Minibinder edits against a bacterial ArsR family regulator

The target is a bacterial DNA-binding transcriptional regulator of the ArsR family.

Target sequence: MPELLPQPTREEIDLSVVFSTLSDPLRRTAIAFLATLPDYEERNCVSFGFPVAKASLTHHFKILREAGLISQIDYGNRRASSLRRDDIEARFPGLLAMLTDELNREGGIEKAVNSAGKR

Starting binder sequence: SRREARREAARKPGRLLERMAEELESGELDEDSRRFLRFLLRRLEAFMRERAGPERFRRISRAIRRARRIVRDYSPEDIDELIEVLREIAELLQ

Predicted structure:
């Protein structure tokens, strides 16, 4: 049976944790991309195309979940992530719009992913 | 109307800055959070360039540049000044 992995409630989402989490370019890019998708759309962490090892991606997405920015569902043989859009808009009005605006100015997900994954 | 839509889009970042100011009153930001705040301030300026008229944008941009300087050269003694400037920007976005 699918299992929703542990996450903070909307009220438990902490601004300092979110800001620290989004200080990382890879995590910012992931959130911005998820924000461009239809509500509740699920993606696995490798589908973004970040040029880093899968274990590193798994760790980044765990950080995003624990900050309250994504929900993750474990289907047994795979894990999927989706944006907690309503919670983010309630706690941080306008944040997603600024992140997606930046993604568009960078030339889309492919260019942003390459920049975020590199030194 | 287009004027109303532009005003509504500009108000959300102001609310975010007010929440930032409130959070700073109860504690400090760590280095990672300050780095993201610098990023946000740059994005806010770009965001408002597309959504504010030239006269309003000039006032907003000046305040944002001041905030970015405080964050860039940040020390714990700057926290009250940072709070003040963030609230100033939020009011300009009203």
């Amino acid at each position: 049976m699918p299992e929703l992995l542990p996450q903070p409630t909307r009220e438990e989402i902490d601004l300092s944790v979110v800001f620290s989490t989004l200080s990382d370019p890879l995590r910012r890019t992931a959130i911005a991309f998820l924000a461009t998708l239809p509500d509740y759309e699920e993606r696995n962490c490798v589908s973004f195309g970040f040029p880093v090892a899968k274990a590193s991606l798994t760790h980044h997405f765990k950080i995003l979940r624990e900050a309250g920015l994504i929900s993750q569902i474990d289907y047994g043989n795979r894990r999927a992530s989706s944006l907690r859009r309503d919670d983010i808009e309630a706690r941080f009005p306008g944040l997603l719009a600024m992140l997606t605006d930046e993604l568009n100015r960078e030339g889309g997900i492919e260019k942003a992913v390459n920049s975020a994954g590199k030194r | 109307s287009r004027r109303e839509a532009r005003r509504e889009a500009a108000r959300k970042p102001g609310r975010l800055l007010e929440r930032m100011a409130e959070e700073l009153e109860s504690g400090e930001l760590d280095e990672d959070s300050r780095r993201f705040l610098r990023f946000l301030l740059r994005r806010l300026e770009a965001f408002m360039r597309e959504r504010a008229g030239p006269e309003r944008f000039r006032r907003i941009s000046r305040a944002i540049r001041r905030a970015r300087r405080i964050v860039r050269d940040y020390s714990p003694e700057d926290i009250d000044e940072l709070i003040e400037v963030l609230r100033e920007i939020a009011e300009l976005l009203q």

All structures and binding outcomes here are computed predictions rather than measurements.

Introducing A46Q into the binder's second helix leaves its predicted affinity about the same. A46 only grazes the target's R105, and the longer, polar glutamine does no more than that. The position appears to lie at the rim of the interface, and the starting design remains the parent.

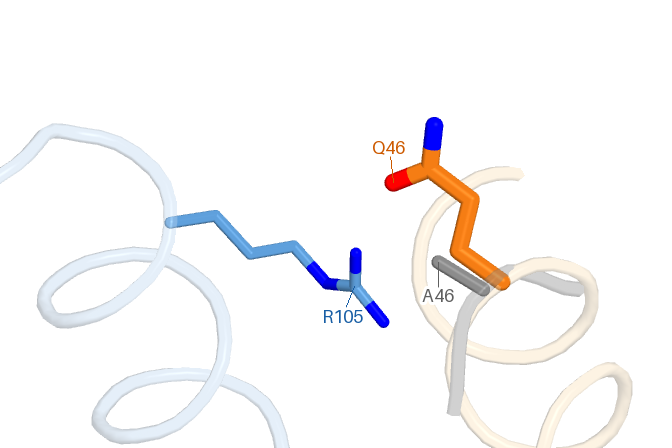
Close-up of A46Q near the target's R105, with the old side chain in gray, the new one in orange and target residues in blue. Here and below, any dashes link polar atoms that lie close in one sampled model; only those that persist from model to model count as bonds in the text.

When M20D is introduced in the first helix, the complex is predicted to be far weaker. In the parent, M20 rests against the target's L15 and F19, whereas the variant has no reliable bound arrangement. Aspartate is short and charged, so it probably gives up the hydrophobic contact and also pays to shed water beside nonpolar side chains. The edit is dropped.

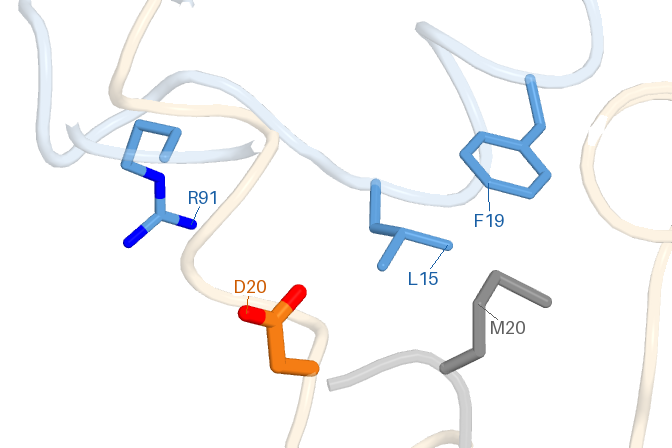
Close-up of M20D, laid onto the parent's pose, with the target's L15, F19 and R91.

In silico, the E23M variant's affinity is on par with the parent's. E23, in the first helix, touches the target's L15, and methionine extends that contact to S16 and F19. Nearby, the binder's D32 gains a hydrogen bond to the target's S20, while the binder's S33 trades its bond to the target's S16 backbone for contact with F19. The wider nonpolar contact brings no net gain, and E23 stays.

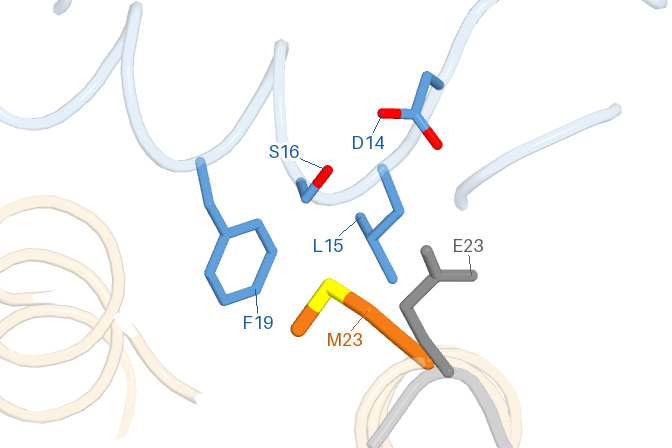
Close-up of E23M with the target's D14, L15, S16 and F19.

With F47Y in place, the binder is expected to bind about as well as the parent. F47, in the second helix, lies against the target's D101, and tyrosine does the same. The added hydroxyl finds no hydrogen bond to the target, so the two rings seem to do the same job. The parent is unchanged.

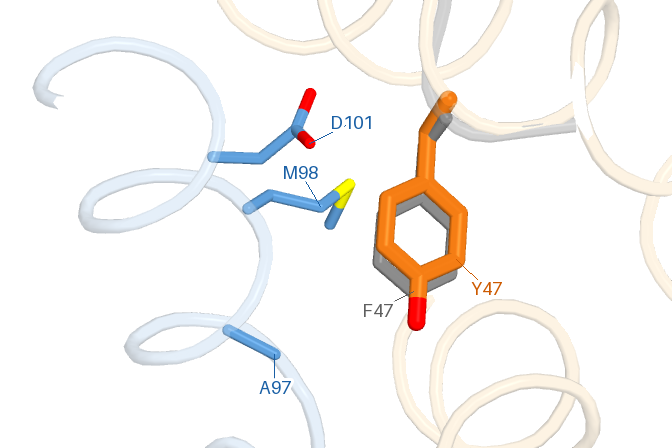
Close-up of F47Y with the target's A97, M98 and D101.

For D32E, predicted binding is essentially unchanged. D32, early in the second helix, touches the target's S20. Glutamate reaches one carbon farther, keeps the contact and adds a hydrogen bond to that serine. A bond at the edge of an interface may be worth little more than the bonds to water it replaces. The edit is not carried forward.

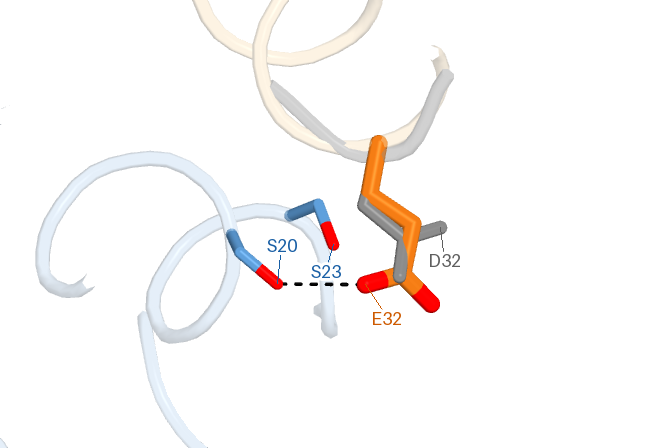
Close-up of D32E with the target's S20 and S23.

Introducing F36S into the second helix sharply lowers the predicted affinity. The F36 ring sits in a pocket formed by the target's F19, L22, S23, R28, L95 and L99, and with serine there the binder cannot be placed on the target with confidence. A small polar side chain would leave this largely hydrophobic pocket empty, which suggests that the ring is an anchor. F36 is retained.

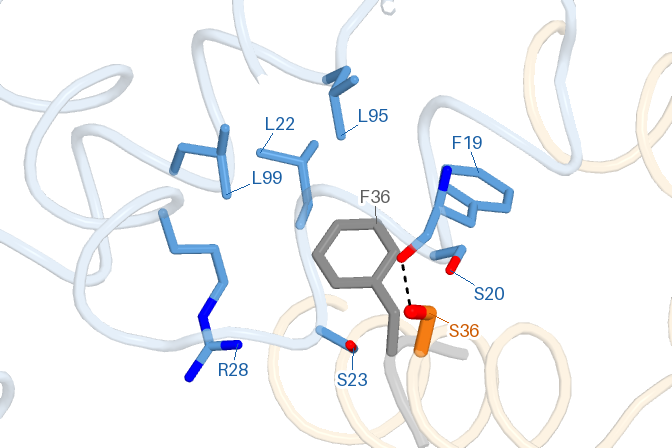
Close-up of F36S with the target's F19, S20, L22, S23, R28, L95 and L99.

When L16A is introduced, the modelled complex is much weaker. L16 reaches from the first helix to the target's F92 and L95, and the alanine variant has no dependable docking position. Alanine is still nonpolar, so the likely problem is size: a methyl group cannot cover the surface that leucine does. The parent keeps L16.

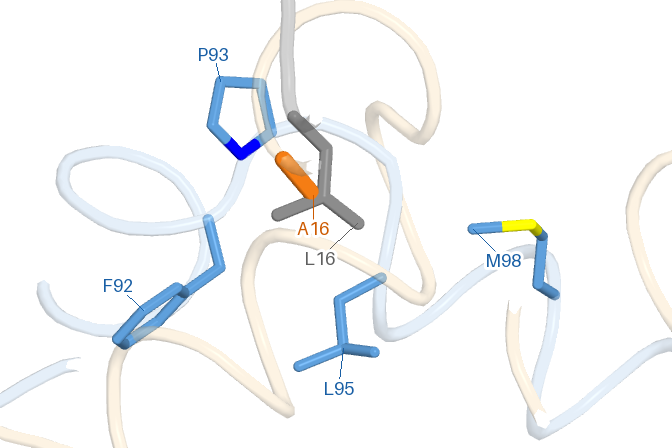
Close-up of L16A, laid onto the parent's pose, with the target's F92, P93, L95 and M98.

In silico, the L44R variant's affinity falls far below the parent's. L44, in the second helix, meets the target's M98. The prediction for arginine is too uncertain to show new contacts, but a long, charged side chain is a poor partner for methionine and may also disturb the packing of the binder's own helices. The edit is discarded.

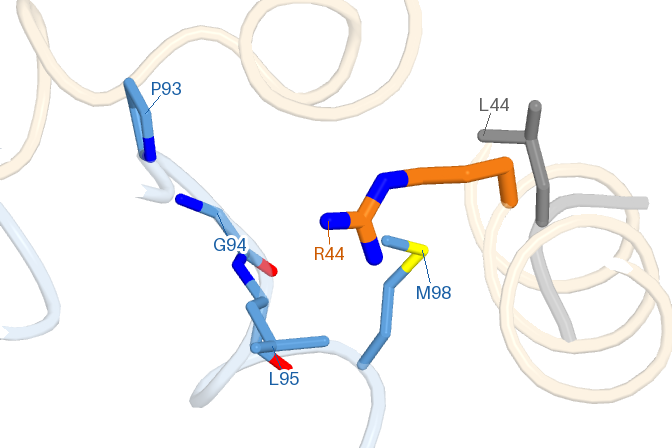
Close-up of L44R, laid onto the parent's pose, with the target's P93, G94, L95 and M98.

With S26V in place, the binder is predicted to bind much as before. This position is at the end of the first helix, and neither serine nor valine makes lasting contact with the target. The added nonpolar surface has nothing there to work against, and the starting design is still the parent.

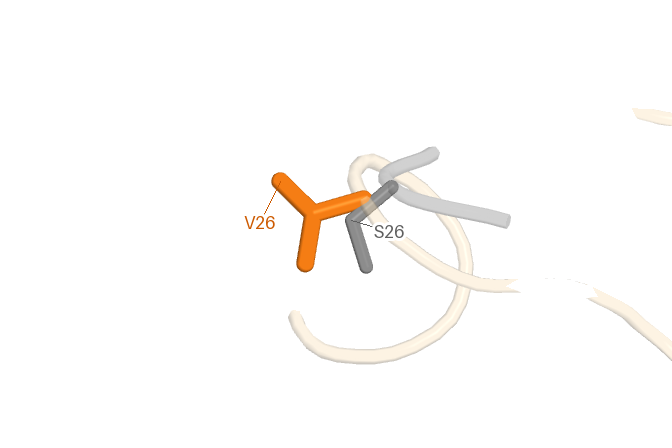
Close-up of S26V, with no target residue near enough to be drawn.

For S33A, predicted binding is improved relative to the parent. S33, in the second helix, hydrogen bonds to the backbone of the target's S16 and S20. Alanine cannot make those bonds and instead nestles against the target's F19 and S20. Farther along the helix, the binder's F47 loses contact with the target's D101. A plausible reading is that this tight spot beside an aromatic ring suits a methyl group better than a hydroxyl, which is costly to bury even when it finds partners. The S33A variant becomes the parent.

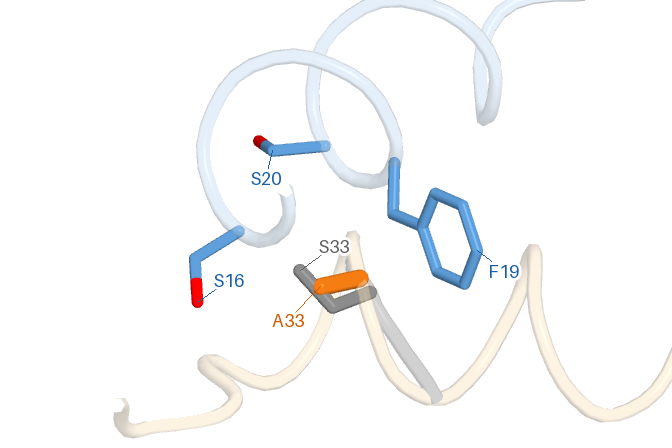
Close-up of S33A with the target's S16, F19 and S20.

Introducing A46L into this parent keeps the predicted affinity about level. Alanine's faint contact with the target's R105 disappears with leucine. In the loop between the binder's first two helices, L29 gains contact with the target's S16, and E28 loses a backbone hydrogen bond to it. As with glutamine, a larger side chain at position 46 finds nothing useful, so A46 stays.

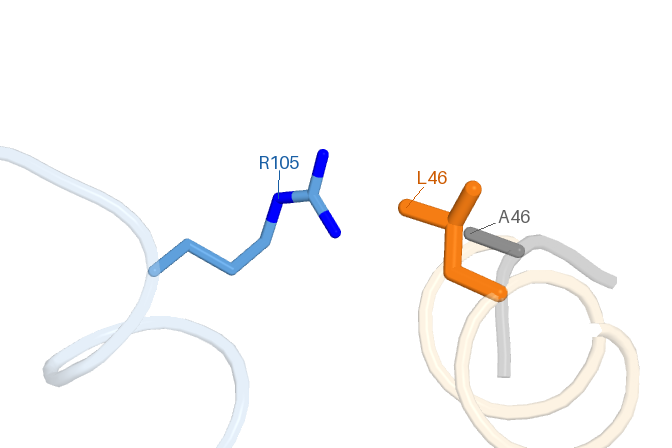
Close-up of A46L with the target's R105.

When F36M is introduced, the complex is predicted to be far weaker. Methionine still touches the target's F19, L22, S23 and R28, but no longer reaches L95 or L99, and the binder's A33 loses contact with the target's S20. A new salt bridge from the binder's K12 to the target's E89 and a hydrogen bond from the binder's D30 to the target's S20 do not make up for this. Taken with F36S, the result suggests that hydrophobicity alone is not enough and that the pocket needs the breadth and rigidity of a ring. The edit is dropped.

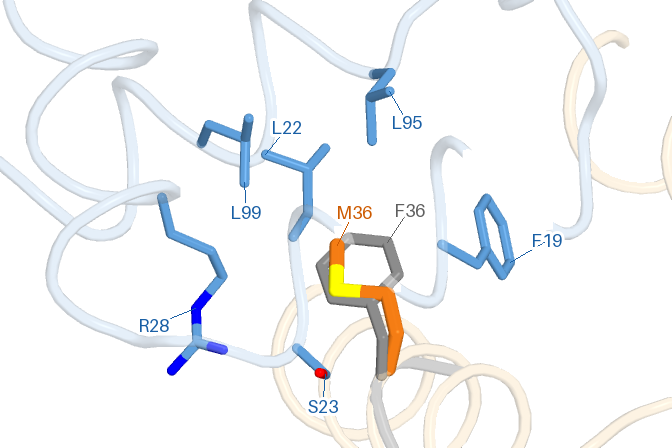
Close-up of F36M with the target's F19, L22, S23, R28, L95 and L99.

In silico, the A33R variant's affinity declines steeply from the parent's. Arginine gives up alanine's contacts with the target's F19 and S20 and lies against S16 instead. Other contacts shift too: the target's L99 is now touched by the binder's F39 rather than F36, and the binder's E23 loses a salt bridge to the target's R91. Arginine is probably too large for the space and unsettles the neighboring anchor. Of the residues tried here, the small nonpolar one fares best, and A33 is kept.

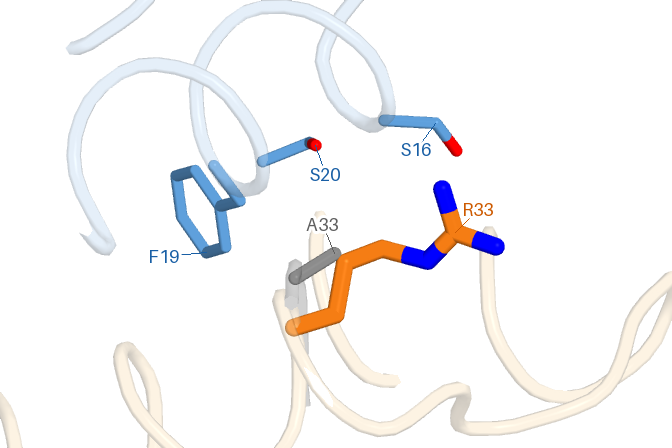
Close-up of A33R with the target's S16, F19 and S20.

With D30A in place, the binder is expected to bind about the same. D30, in the loop after the first helix, just brushes the target's S20, and alanine makes no steady contact. Among the accompanying shifts, the binder's K12 gains a salt bridge to the target's E89, and the binder's E23 swaps its salt bridge with the target's R91 for a hydrogen bond to S16. These peripheral polar contacts seem to be traded with little net effect. The parent stands.

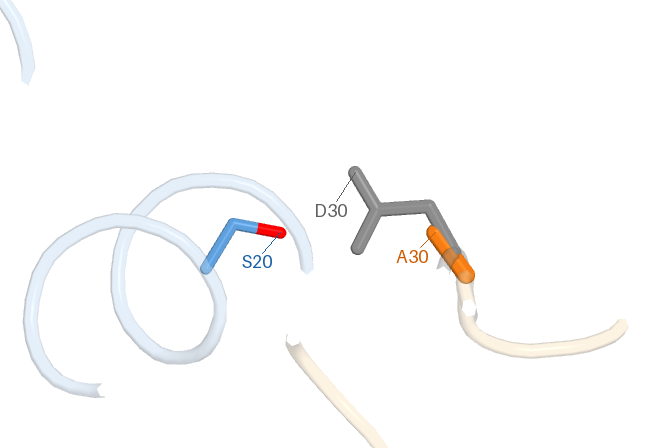
Close-up of D30A with the target's S20.

For K12Y, predicted binding is about level with the parent. K12, in the first helix, lightly touches the target's loop at P93 and G94, and tyrosine settles more firmly against G94. The binder's R43 also gains a salt bridge to the target's D101 and contact with R105. The contacts do not explain why these additions bring no gain. K12 stays.

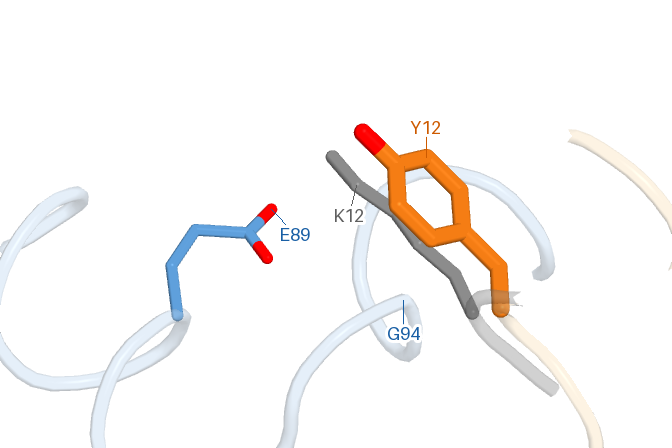
Close-up of K12Y with the target's E89 and G94.

Introducing L40Q into the binder greatly lowers its predicted affinity. L40 sits one helical turn from the binder's F36 and presses against the target's L95 and M98. With glutamine, no trustworthy complex emerges. The two side chains are similar in size, so the likely cause is a polar amide in the middle of a hydrophobic patch. The edit is discarded.

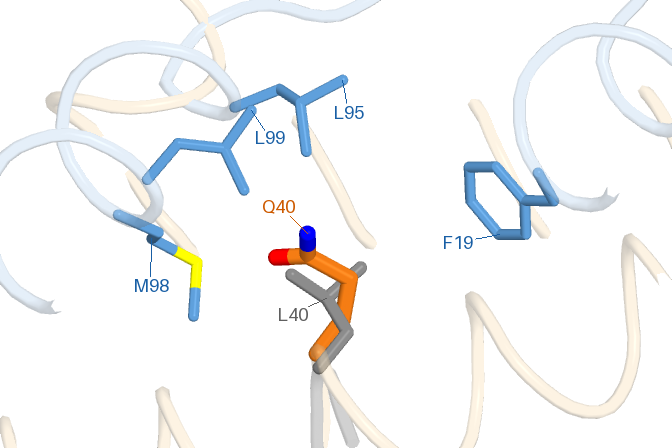
Close-up of L40Q, laid onto the parent's pose, with the target's F19, L95, M98 and L99.

When M20I is introduced, the modelled complex is tighter. Methionine touches the target's L15 and F19, while isoleucine keeps only F19. Elsewhere, the binder's L29 and F47 gain contact with the target's S16 and M98, respectively, and the binder's R19 no longer brings its positive charge close to the target's R91. Against that, the binder's E23 loses its salt bridge to R91 and sits near the target's like-charged D14, and the binder's E28 loses its backbone bond to S16. Isoleucine preserves the nonpolar character that aspartate lacks, and its stiffer, branched shape may let the helices seat better, though the contacts do not single out a cause. The edit is carried forward.

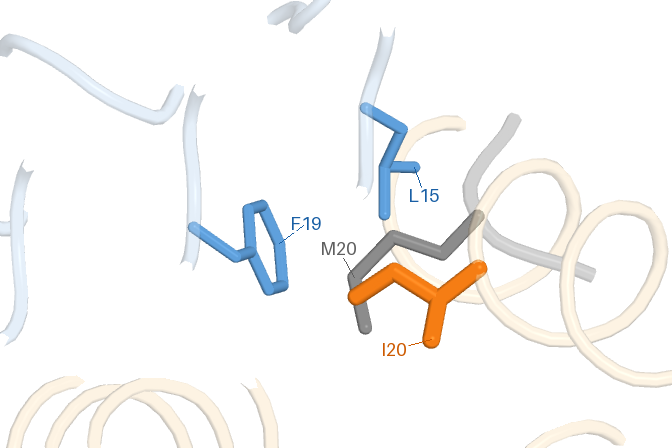
Close-up of M20I with the target's L15 and F19.

The best design overall carries S33A and M20I. It is predicted to bind far better than the starting design, with a confidently modelled interface.

Final binder sequence: SRREARREAARKPGRLLERIAEELESGELDEDARRFLRFLLRRLEAFMRERAGPERFRRISRAIRRARRIVRDYSPEDIDELIEVLREIAELLQ

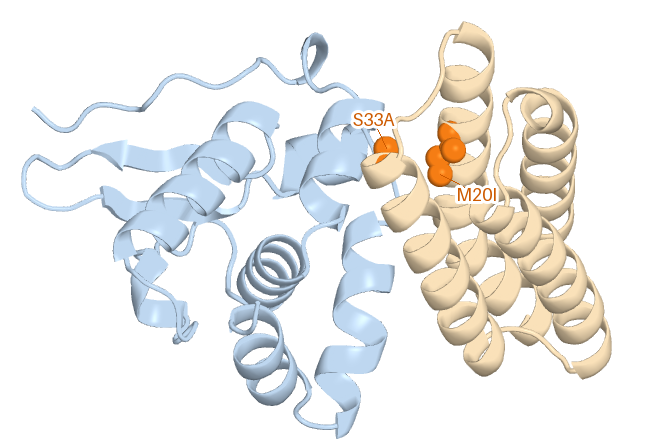
The whole final complex, with the target in pale blue, the binder in pale orange and the side chains that differ from the start as orange spheres.

The predictions favor a binder that covers the target's hydrophobic patch around F19, L22, F92, L95, M98 and L99 with closely fitted nonpolar side chains. On the binder, that means phenylalanine at 36 to span the pocket, and leucines at 16, 40 and 44 against the target's F92, L95 and M98. Beside the target's F19, they favor isoleucine over methionine at binder position 20 and alanine over serine at 33.

Around this core, the final model has salt bridges from the binder's R43 and R51 to the target's E102 and D101, respectively, and hydrogen bonds from the binder's R19 to the target's backbone at A90 and R91, though no variant edits these residues. Binder positions 12, 23, 26, 30, 32, 46 and 47 tolerate the substitutions tried, and extra contacts there bring no predicted gain. What the predictions disfavor is charge or polarity at 20, 36, 40 or 44, a smaller side chain at 16, loss of the ring at 36, and a bulky, charged residue at 33.